# Nanobody mutations against a bacterial acetyltransferase

The target was a bacterial acetyltransferase (GNAT) domain-containing protein.

Target sequence: MADKKDYEALFMEMHPGFFEREYIRSINEEWSYEEMILRLDEFDPDAYQKTFDSDISFGLFRGSPDELHAAVEQVIPDWVKLYDGKSRVYCGFVNGKIASFCMIEDMGEHLLEGQKIKIGGPGCVGTVPEYRNRGLGLVMVRDVTRILKEEGYDLSYIHYTGVAPWYAKLGYKTILKWNKHGIL

Starting nanobody, numbered sequentially: QVQLQESGGGLVQAGGSLRLSCAASGNILDFANAGWYRQAPGKEREFVASINADGSTKYADSVKGRFTISRDNAKNTVYLQMNSLKPEDTAVYYCAVNPALLSSRGPPPDYWGQGTQVTVSS

This is the structural model for those sequences.
């Protein structure tokens, strides 16, 4: 069973020099964030169900980068440069228009509890403001988590979240909390 | 291009009340922590109150019991109810929002409002 020290070591391996990065040092003094995992052998995607009208669909994005960047810009303009084509993108759609988006990230192999583990995760999760409060984002994350399970990943990893209770609805669990000064 | 706009500031007598609002563009509050900060002339910006995405709140000792932070995600608005105001509460009040971000690659933005003046006369 992994403990806090095991997760601290994992974090430092995945994010070397994290607390020395200028953008981390510039965070508001009062904010803290969480790292979360879901063990994919314990994940049941069918435990979370939500039905939608026929105008809503989910899937890998295969459209133009310009369409994707326009949707991302409506949420967080600074993420546009992160949607650079290196990771697969999964979306929720309303009437064929991008309503929610995230990357399916490969985060590599790491040691946990003395075992090599394959880690992936959803990245840069967002929902276009017009389409918020319909449950699209959480279903999208469930689908990405299912894909990671099906592809043989051991963990799905949520980095740098301020909405841990939202992810917890899918069974994600907090392993570390941190602020600009370090792990708490 | 997330923008935050504070309102509700003004001049008030000591012992009075004000309610500050912070309207966010882009409906980002569902995935965010939000807070209020203030800066008096010649002083550093200081924390006043925060509300996390899960609804938990935190207050500076100087305002506990007098100020209440709340949020209405449907209206994309964060509020600061300020009661029993004192002259030392005089400051420019700033709203701040930090969206929840999932990225292995890059920095999350912190968004700040332009500020609203609160002046408490004795």
């Amino acid at each position: 069973m992994a403990d806090k020290k095991d997760y601290e070591a994992l974090f430092m391996e995945m994010h070397p020099g994290f607390f020395e990065r200028e953008y981390i040092r510039s965070i508001n003094e009062e904010w803290s964030y969480e790292e979360m995992i879901l063990r994919l052998d314990e994940f049941d995607p069918d435990a979370y169900q939500k039905t939608f009208d026929s105008d809503i669909s989910f899937g890998l994005f295969r459209g133009s980068p310009d369409e994707l960047h326009a949707a991302v810009e409506q949420v967080i303009p600074d993420w546009v440069k992160l949607y650079d084509g290196k990771s697969r993108v999964y979306c929720g759609f309303v009437n064929g228009k991008i309503a929610s988006f995230c990357m399916i990230e490969d985060m590599g192999e790491h040691l946990l509890e003395g075992q090599k583990i394959k880690i992936g995760g959803p990245g840069c999760v967002g929902t276009v403001p017009e389409y918020r409060n319909r449950g699209l984002g959480l279903v999208m994350v469930r689908d990405v988590t299912r894909i990671l399970k099906e592809e043989g990943y051991d963990l799905s990893y949520i980095h740098y979240t301020g909405v841990a209770p939202w992810y917890a609805k899918l069974g994600y669990k907090t392993i570390l909390k941190w602020n600009k000064h370090g792990i708490l | 291009q997330v923008q935050l706009q504070e309102s509700g500031g003004g001049l008030v007598q000591a012992g009075g009340s004000l309610r500050l609002s912070c309207a966010a563009s882009g409906n980002i509050l569902d995935f965010a922590n939000a807070g209020w900060y203030r800066q008096a002339p010649g002083k550093e910006r200081e924390f006043v109150a925060s509300i996390n995405a899960d609804g938990s709140t935190k207050y500076a000792d100087s305002v506990k019991g007098r100020f209440t932070i709340s949020r209405d995600n449907a209206k994309n608005t964060v509020y600061l109810q300020m009661n029993s105001l004192k002259p030392e509460d005089t400051a420019v009040y700033y709203c701040a929002v930090n969206p929840a971000l999932l990225s292995s690659r890059g920095p999350p933005p912190d968004y700040w409002g332009q500020g609203t003046q609160v002046t408490v006369s004795s």

All structures and outcomes here were computed, not measured.

## 1. D30S+F31V

Binder Asp30 and Phe31, in CDR1, had no assignable contacts because the starting design could not be placed reliably. Benchmarked against it, the mutant ranked about equally for predicted binding. Removing the charge and the ring left placement unresolved, and neither mutation was kept.

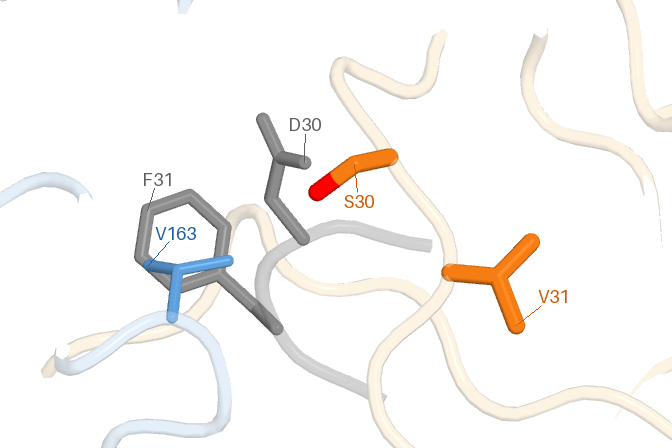
D30S+F31V superimposed near target Val163, with old side chains gray, new ones orange and target residues blue. The close-ups each come from a single predicted structure, whose polar contacts are dashed; the description keeps to bonds found in a majority of the models.

## 2. G35Y+L101R

Binder Gly35 (CDR1) and Leu101 (CDR3) likewise had no known partners. The mutant looked like a step backward in the prediction and was dropped. No dependable complex emerged to explain why.

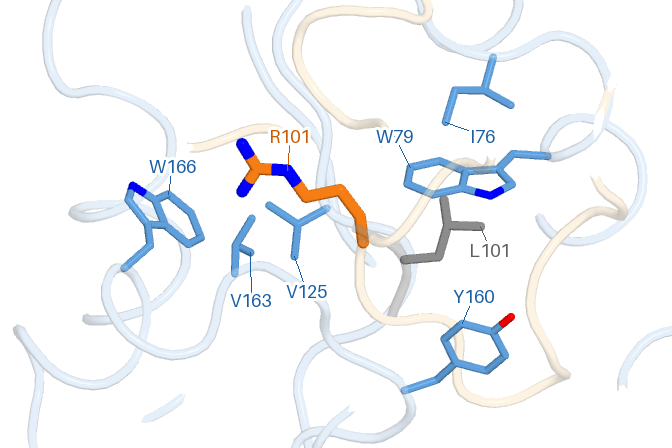
L101R with target Ile76, Trp79 and Tyr160.

## 3. G26L+F31Q+S103L

Contacts were undefined for binder Gly26 and Phe31 (CDR1) and Ser103 (CDR3). According to the prediction, the mutations made the binder about as good at holding the target as before. Placement remained uncertain, and the starting design stayed.

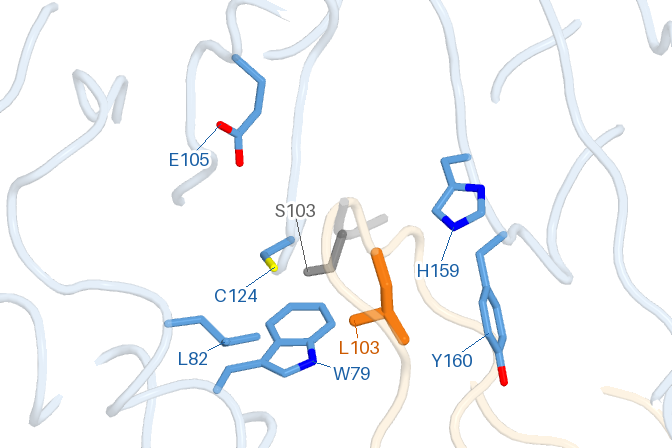
S103L with target Trp79, His159 and Tyr160.

## 4. L102F+S104G

Binder Leu102 and Ser104, in CDR3, had no established contacts. The predicted consequence was essentially unchanged binding. An added ring and a more flexible backbone did not settle the pose, and neither was retained.

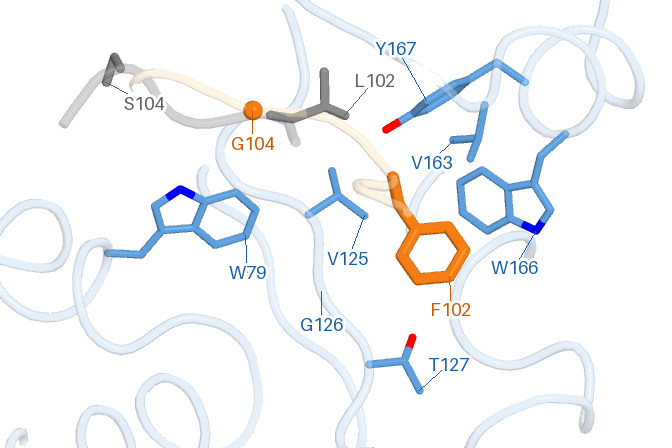
L102F+S104G superimposed near target Trp79, Val125 and Trp166.

## 5. N52L+L101P+L102Y

The partners of binder Asn52 (CDR2), Leu101 and Leu102 (CDR3) were unknown. The mutant's predicted grip tightened, making it the best design so far.

A credible pose appeared. Binder Leu52 rested on target Trp31, while Pro101 met target Tyr160 and made a backbone hydrogen bond with Gly162. Binder Tyr102 nestled among target Val125, Val163, Trp166 and Tyr167, its backbone bonding to Thr161 and Tyr167. Proline may have stiffened the loop while tyrosine filled a hydrophobic pocket, but their contributions were not separated.

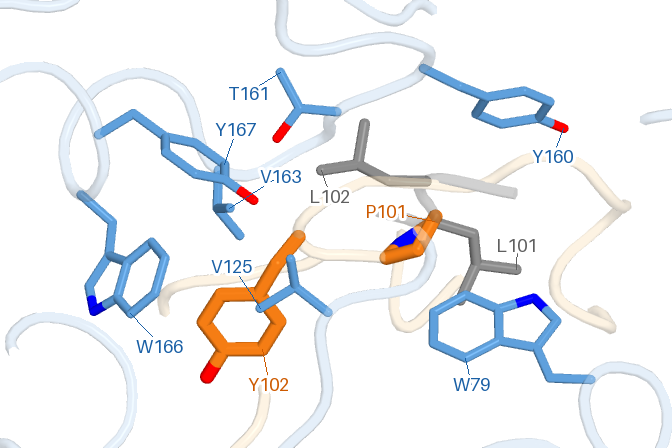
L101P+L102Y superimposed near target Val125, Tyr160 and Trp166.

## 6. F31W+N98H

Binder Phe31 lay against target Val163, while Asn98 (CDR3) touched target Trp31 and hydrogen-bonded to Tyr33. Modelling suggested that the pair loosened binding relative to the best design so far, and it was discarded. The pose became unreliable; either larger side chain might have crowded the interface.

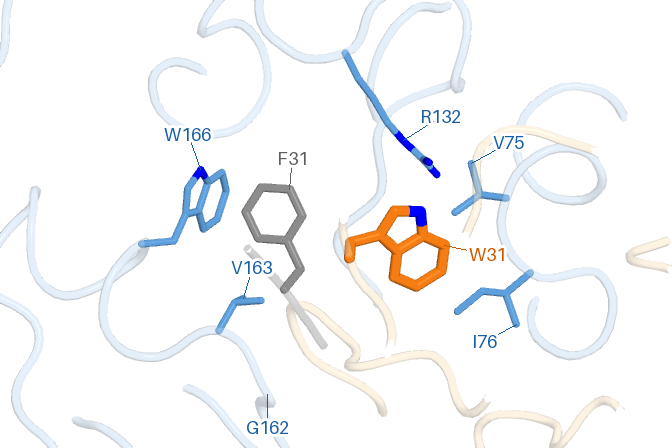
F31W with target Gly162, Val163 and Trp166.

## 7. Y102I

Binder Tyr102 occupied the pocket formed by target Val125, Val163, Trp166 and Tyr167. Against the best design so far, the mutant ranked lower for predicted binding, so tyrosine stayed.

Isoleucine reached only target Val125 and Tyr167. Hydrogen bonds from binder Pro101 and Ser104 to target Gly162 and Trp79 also vanished. The shorter, branched side chain probably underfilled the pocket and unsettled its neighbors.

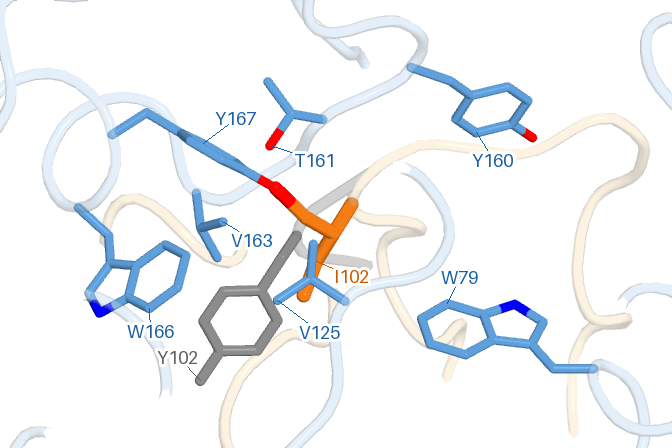
Y102I with target Val125, Val163, Trp166 and Tyr167.

## 8. P99E+P108A

In CDR3, binder Pro99 had no consistent partner, and Pro108 grazed target Ile76 and Tyr160. The mutant looked like an improvement in the model and was carried forward.

Binder Ala108 grazed the same residues, and Glu99 brushed target Val75 and Arg132. Binder Ala32 and Ala53 gained contact with target Gly162, and binder Asn27 with target Pro129, while Phe31 left target Val163. Charge attraction to the arginine or a less constrained loop may have helped.

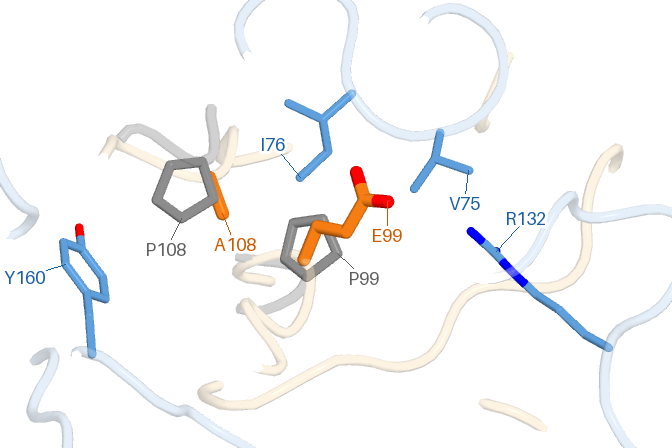
P99E+P108A with target Val75, Ile76, Arg132 and Tyr160.

## 9. N33W+Y102W+D110T

Binder Asn33 (CDR1) and Asp110 (CDR3) both leaned on target Trp31, hydrogen-bonding to the target's Ser32 backbone and Trp31, respectively. Binder Tyr102 filled its pocket. The predicted consequence was greatly weakened binding, and the mutant was rejected. No trustworthy pose remained, perhaps because of tryptophan's bulk or the removal of those hydrogen-bonding groups.

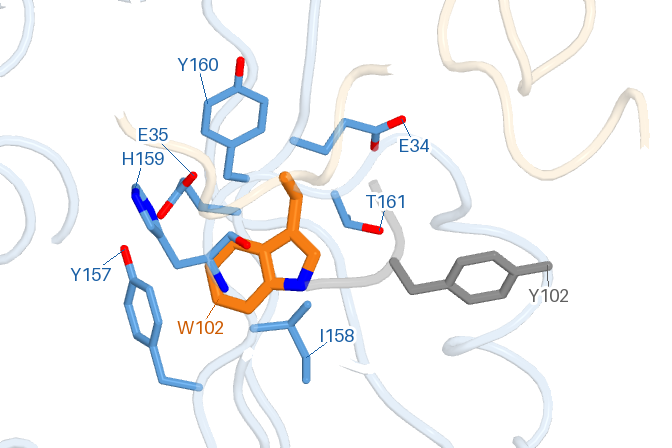
Y102W overlaid on the earlier pose, with target Glu34, His159 and Tyr160.

## 10. N98Q+A108L

Binder Asn98 contacted target Trp31 and Tyr33, while Ala108 skimmed target Ile76 and Tyr160. The predicted grip tightened greatly, and both mutations were kept.

Binder Gln98 still touched target Trp31 and hydrogen-bonded to Tyr33, and Leu108 pressed against target Trp79 and Tyr160. Binder Tyr102 and Ser103 gained backbone bonds with target Val125 and Tyr160, although some contacts elsewhere disappeared. Leucine plausibly covered aromatic surface beyond alanine's reach, and glutamine's length may have eased the loop's fit.

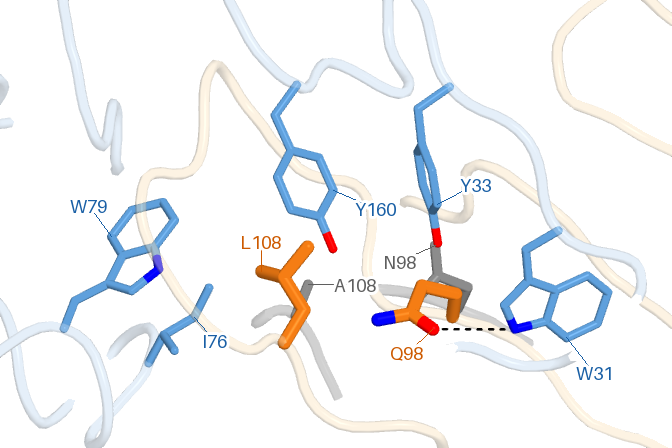
N98Q+A108L with target Trp31, Tyr33, Trp79 and Tyr160.

## 11. Q98N+S103D

Binder Gln98 engaged target Trp31 and Tyr33. The binder's Ser103 hydroxyl bonded to the backbone of target Pro122 and His159, and its main chain to Cys124 and Tyr160. The modelled complex suggested much looser binding, so neither mutation stayed.

Binder Asn98 kept glutamine's contacts, but Asp103 merely touched target His159, and Pro101 lost its hydrogen bonds. A charged aspartate cannot donate serine's side-chain bonds, a likely cost, although the reversion at 98 may also have mattered.

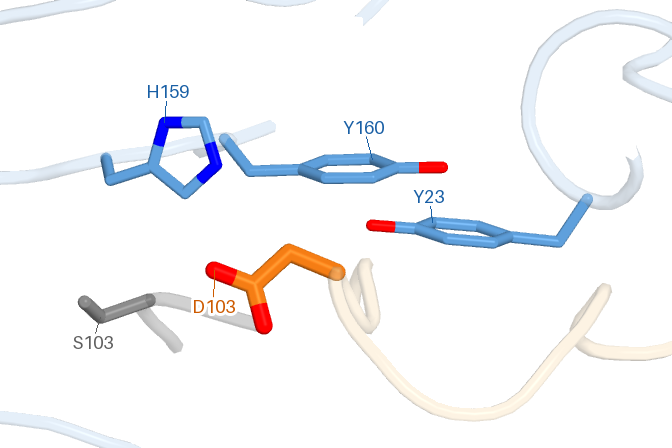
S103D superimposed near target Tyr23, His159 and Tyr160.

## 12. I28L+N33P

In CDR1, binder Ile28 had no lasting contact, and Asn33 rested on target Trp31. Benchmarked against the best design so far, the mutant ranked far lower for predicted binding and was dropped.

Binder Pro33 still met target Trp31, and the Leu28 backbone bonded to target Asn133. However, binder Pro101 lost packing against target Tyr160 and Thr161, and Tyr102 its backbone bond with target Val125. Reshaping CDR1 may have displaced CDR3.

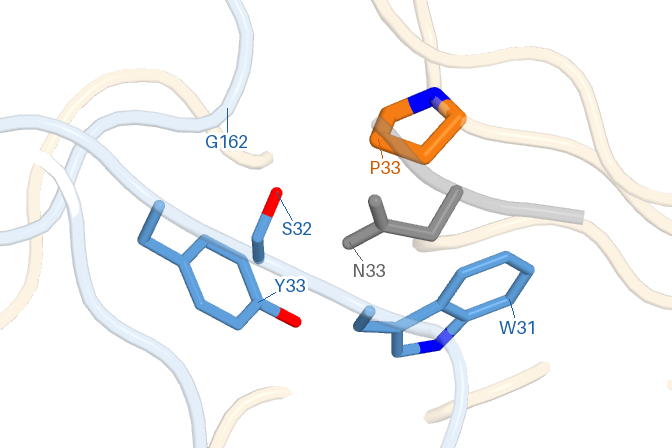
N33P with target Trp31, Ser32 and Tyr33.

## 13. P107I

Binder Pro107, in CDR3, sat against target Tyr23 and Asp78. The mutant looked like a predicted step backward, so proline stayed. Isoleucine retained only Tyr23, and binder Tyr102 and Ser103 lost backbone bonds with target Val125 and Tyr160, though one to Thr161 returned. Proline's ring probably helped shape the loop.

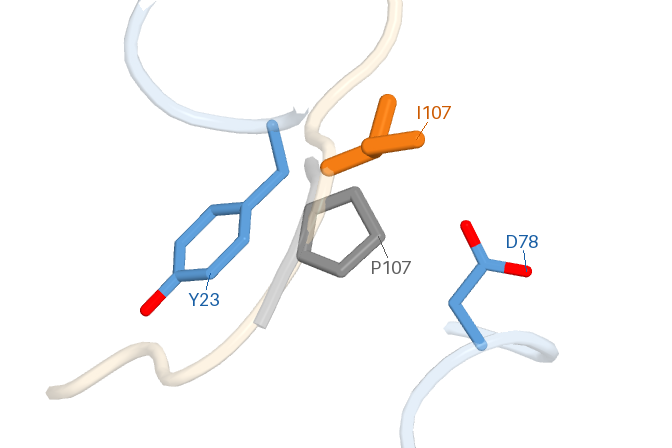
P107I with target Tyr23 and Asp78.

## 14. G106I

Binder Gly106, in CDR3, only brushed target Tyr23, Trp79, Leu82 and Tyr160. According to the prediction, G106I made the binder better at holding the target, and it was adopted.

Isoleucine fitted against target Tyr23, Asp78, Trp79 and Leu82. Binder Arg105 also reached target Leu82, and the loop exchanged some backbone bonds. The nonpolar side chain likely filled space beside these helical residues that glycine had left empty.

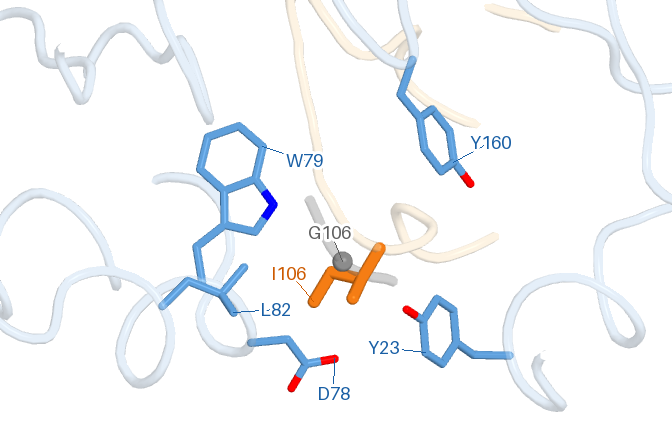
G106I with target Tyr23, Asp78, Trp79 and Leu82.

## 15. P101A+Y102P+I106G

Binder Pro101 lay against target Tyr33, Tyr160 and Thr161, while binder Tyr102 occupied its pocket and Ile106 covered the helical patch. The predicted consequence was sharply weakened binding, and all three were discarded.

Binder Pro102 still reached the pocket, but Ala101 shifted to target Trp79, and Gly106 made only glancing contacts. Reversing G106I probably contributed, though the three effects could not be separated.

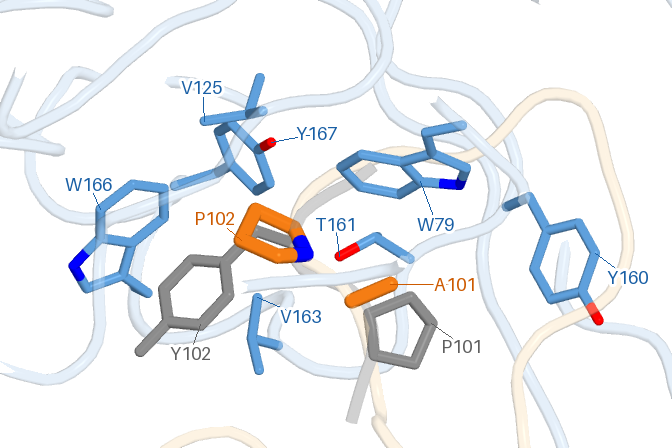
P101A+Y102P with target Trp79, Tyr160 and Trp166.

## 16. Y102F+S103L+S104A

Binder Tyr102 touched target Val125, Val163 and Trp166. The binder's Ser103 hydroxyl bonded to target Pro122 and His159, and that of Ser104 to target Trp79. The predicted grip loosened greatly, and the mutant was rejected. It could no longer be placed reliably. Removing three hydroxyls may have dismantled the polar network, or leucine may not have fitted.

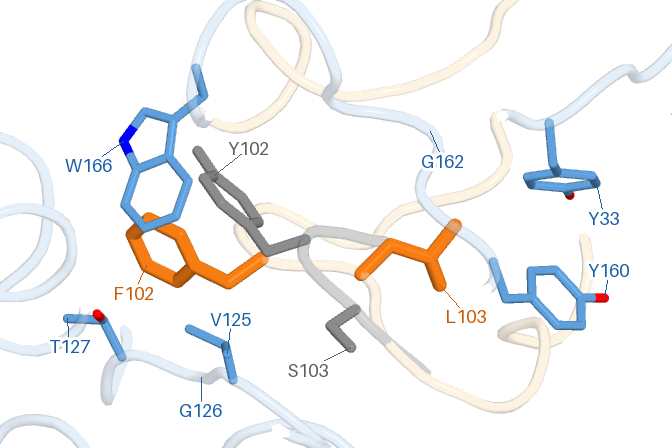
Y102F+S103L with target Val125, Tyr160 and Trp166.

## The best design and what the target favored

The best design carried N52L+N98Q+P99E+L101P+L102Y+G106I+P108L. It ranked far above the start for predicted binding, with a confidently modelled interface.

Final sequence: QVQLQESGGGLVQAGGSLRLSCAASGNILDFANAGWYRQAPGKEREFVASILADGSTKYADSVKGRFTISRDNAKNTVYLQMNSLKPEDTAVYYCAVQEAPYSSRIPLPDYWGQGTQVTVSS

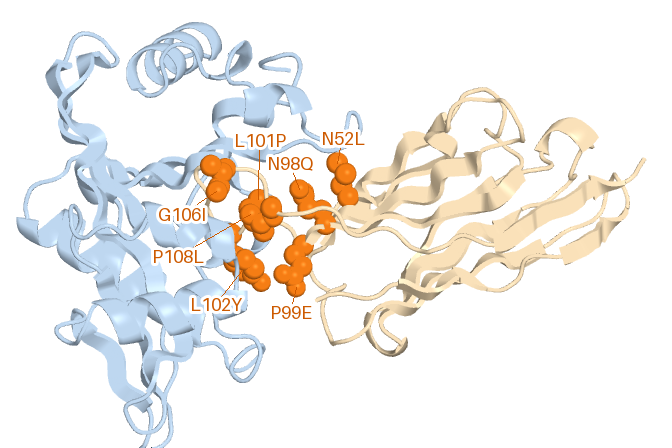
The final complex, with target pale blue, binder pale orange and side chains that differ from the start as orange spheres.

The predictions favored an interface carried by CDR3. Single mutations gave the clearest support for binder Tyr102 in the hydrophobic pocket, nonpolar Ile106 against the helices and rigid Pro107 beside target Tyr23. Leu52, Gln98, Glu99, Pro101 and Leu108 were favored in the binder only as parts of combinations. They mostly covered target aromatic rings, while Glu99 ended in a salt bridge with target Arg132.

Small hydrogen-bond donors appeared to suit binder positions 103 and 104. Around this core, binder Asp110 hydrogen-bonded to target Trp31, and binder Lys58 and Arg105, never varied, formed salt bridges with target Glu30 and Glu105.

The predictions disfavored isoleucine at binder positions 102 and 107. Combined mutations also argued, less specifically, against replacing the serines once the loop was seated, or putting tryptophan or proline at binder position 33.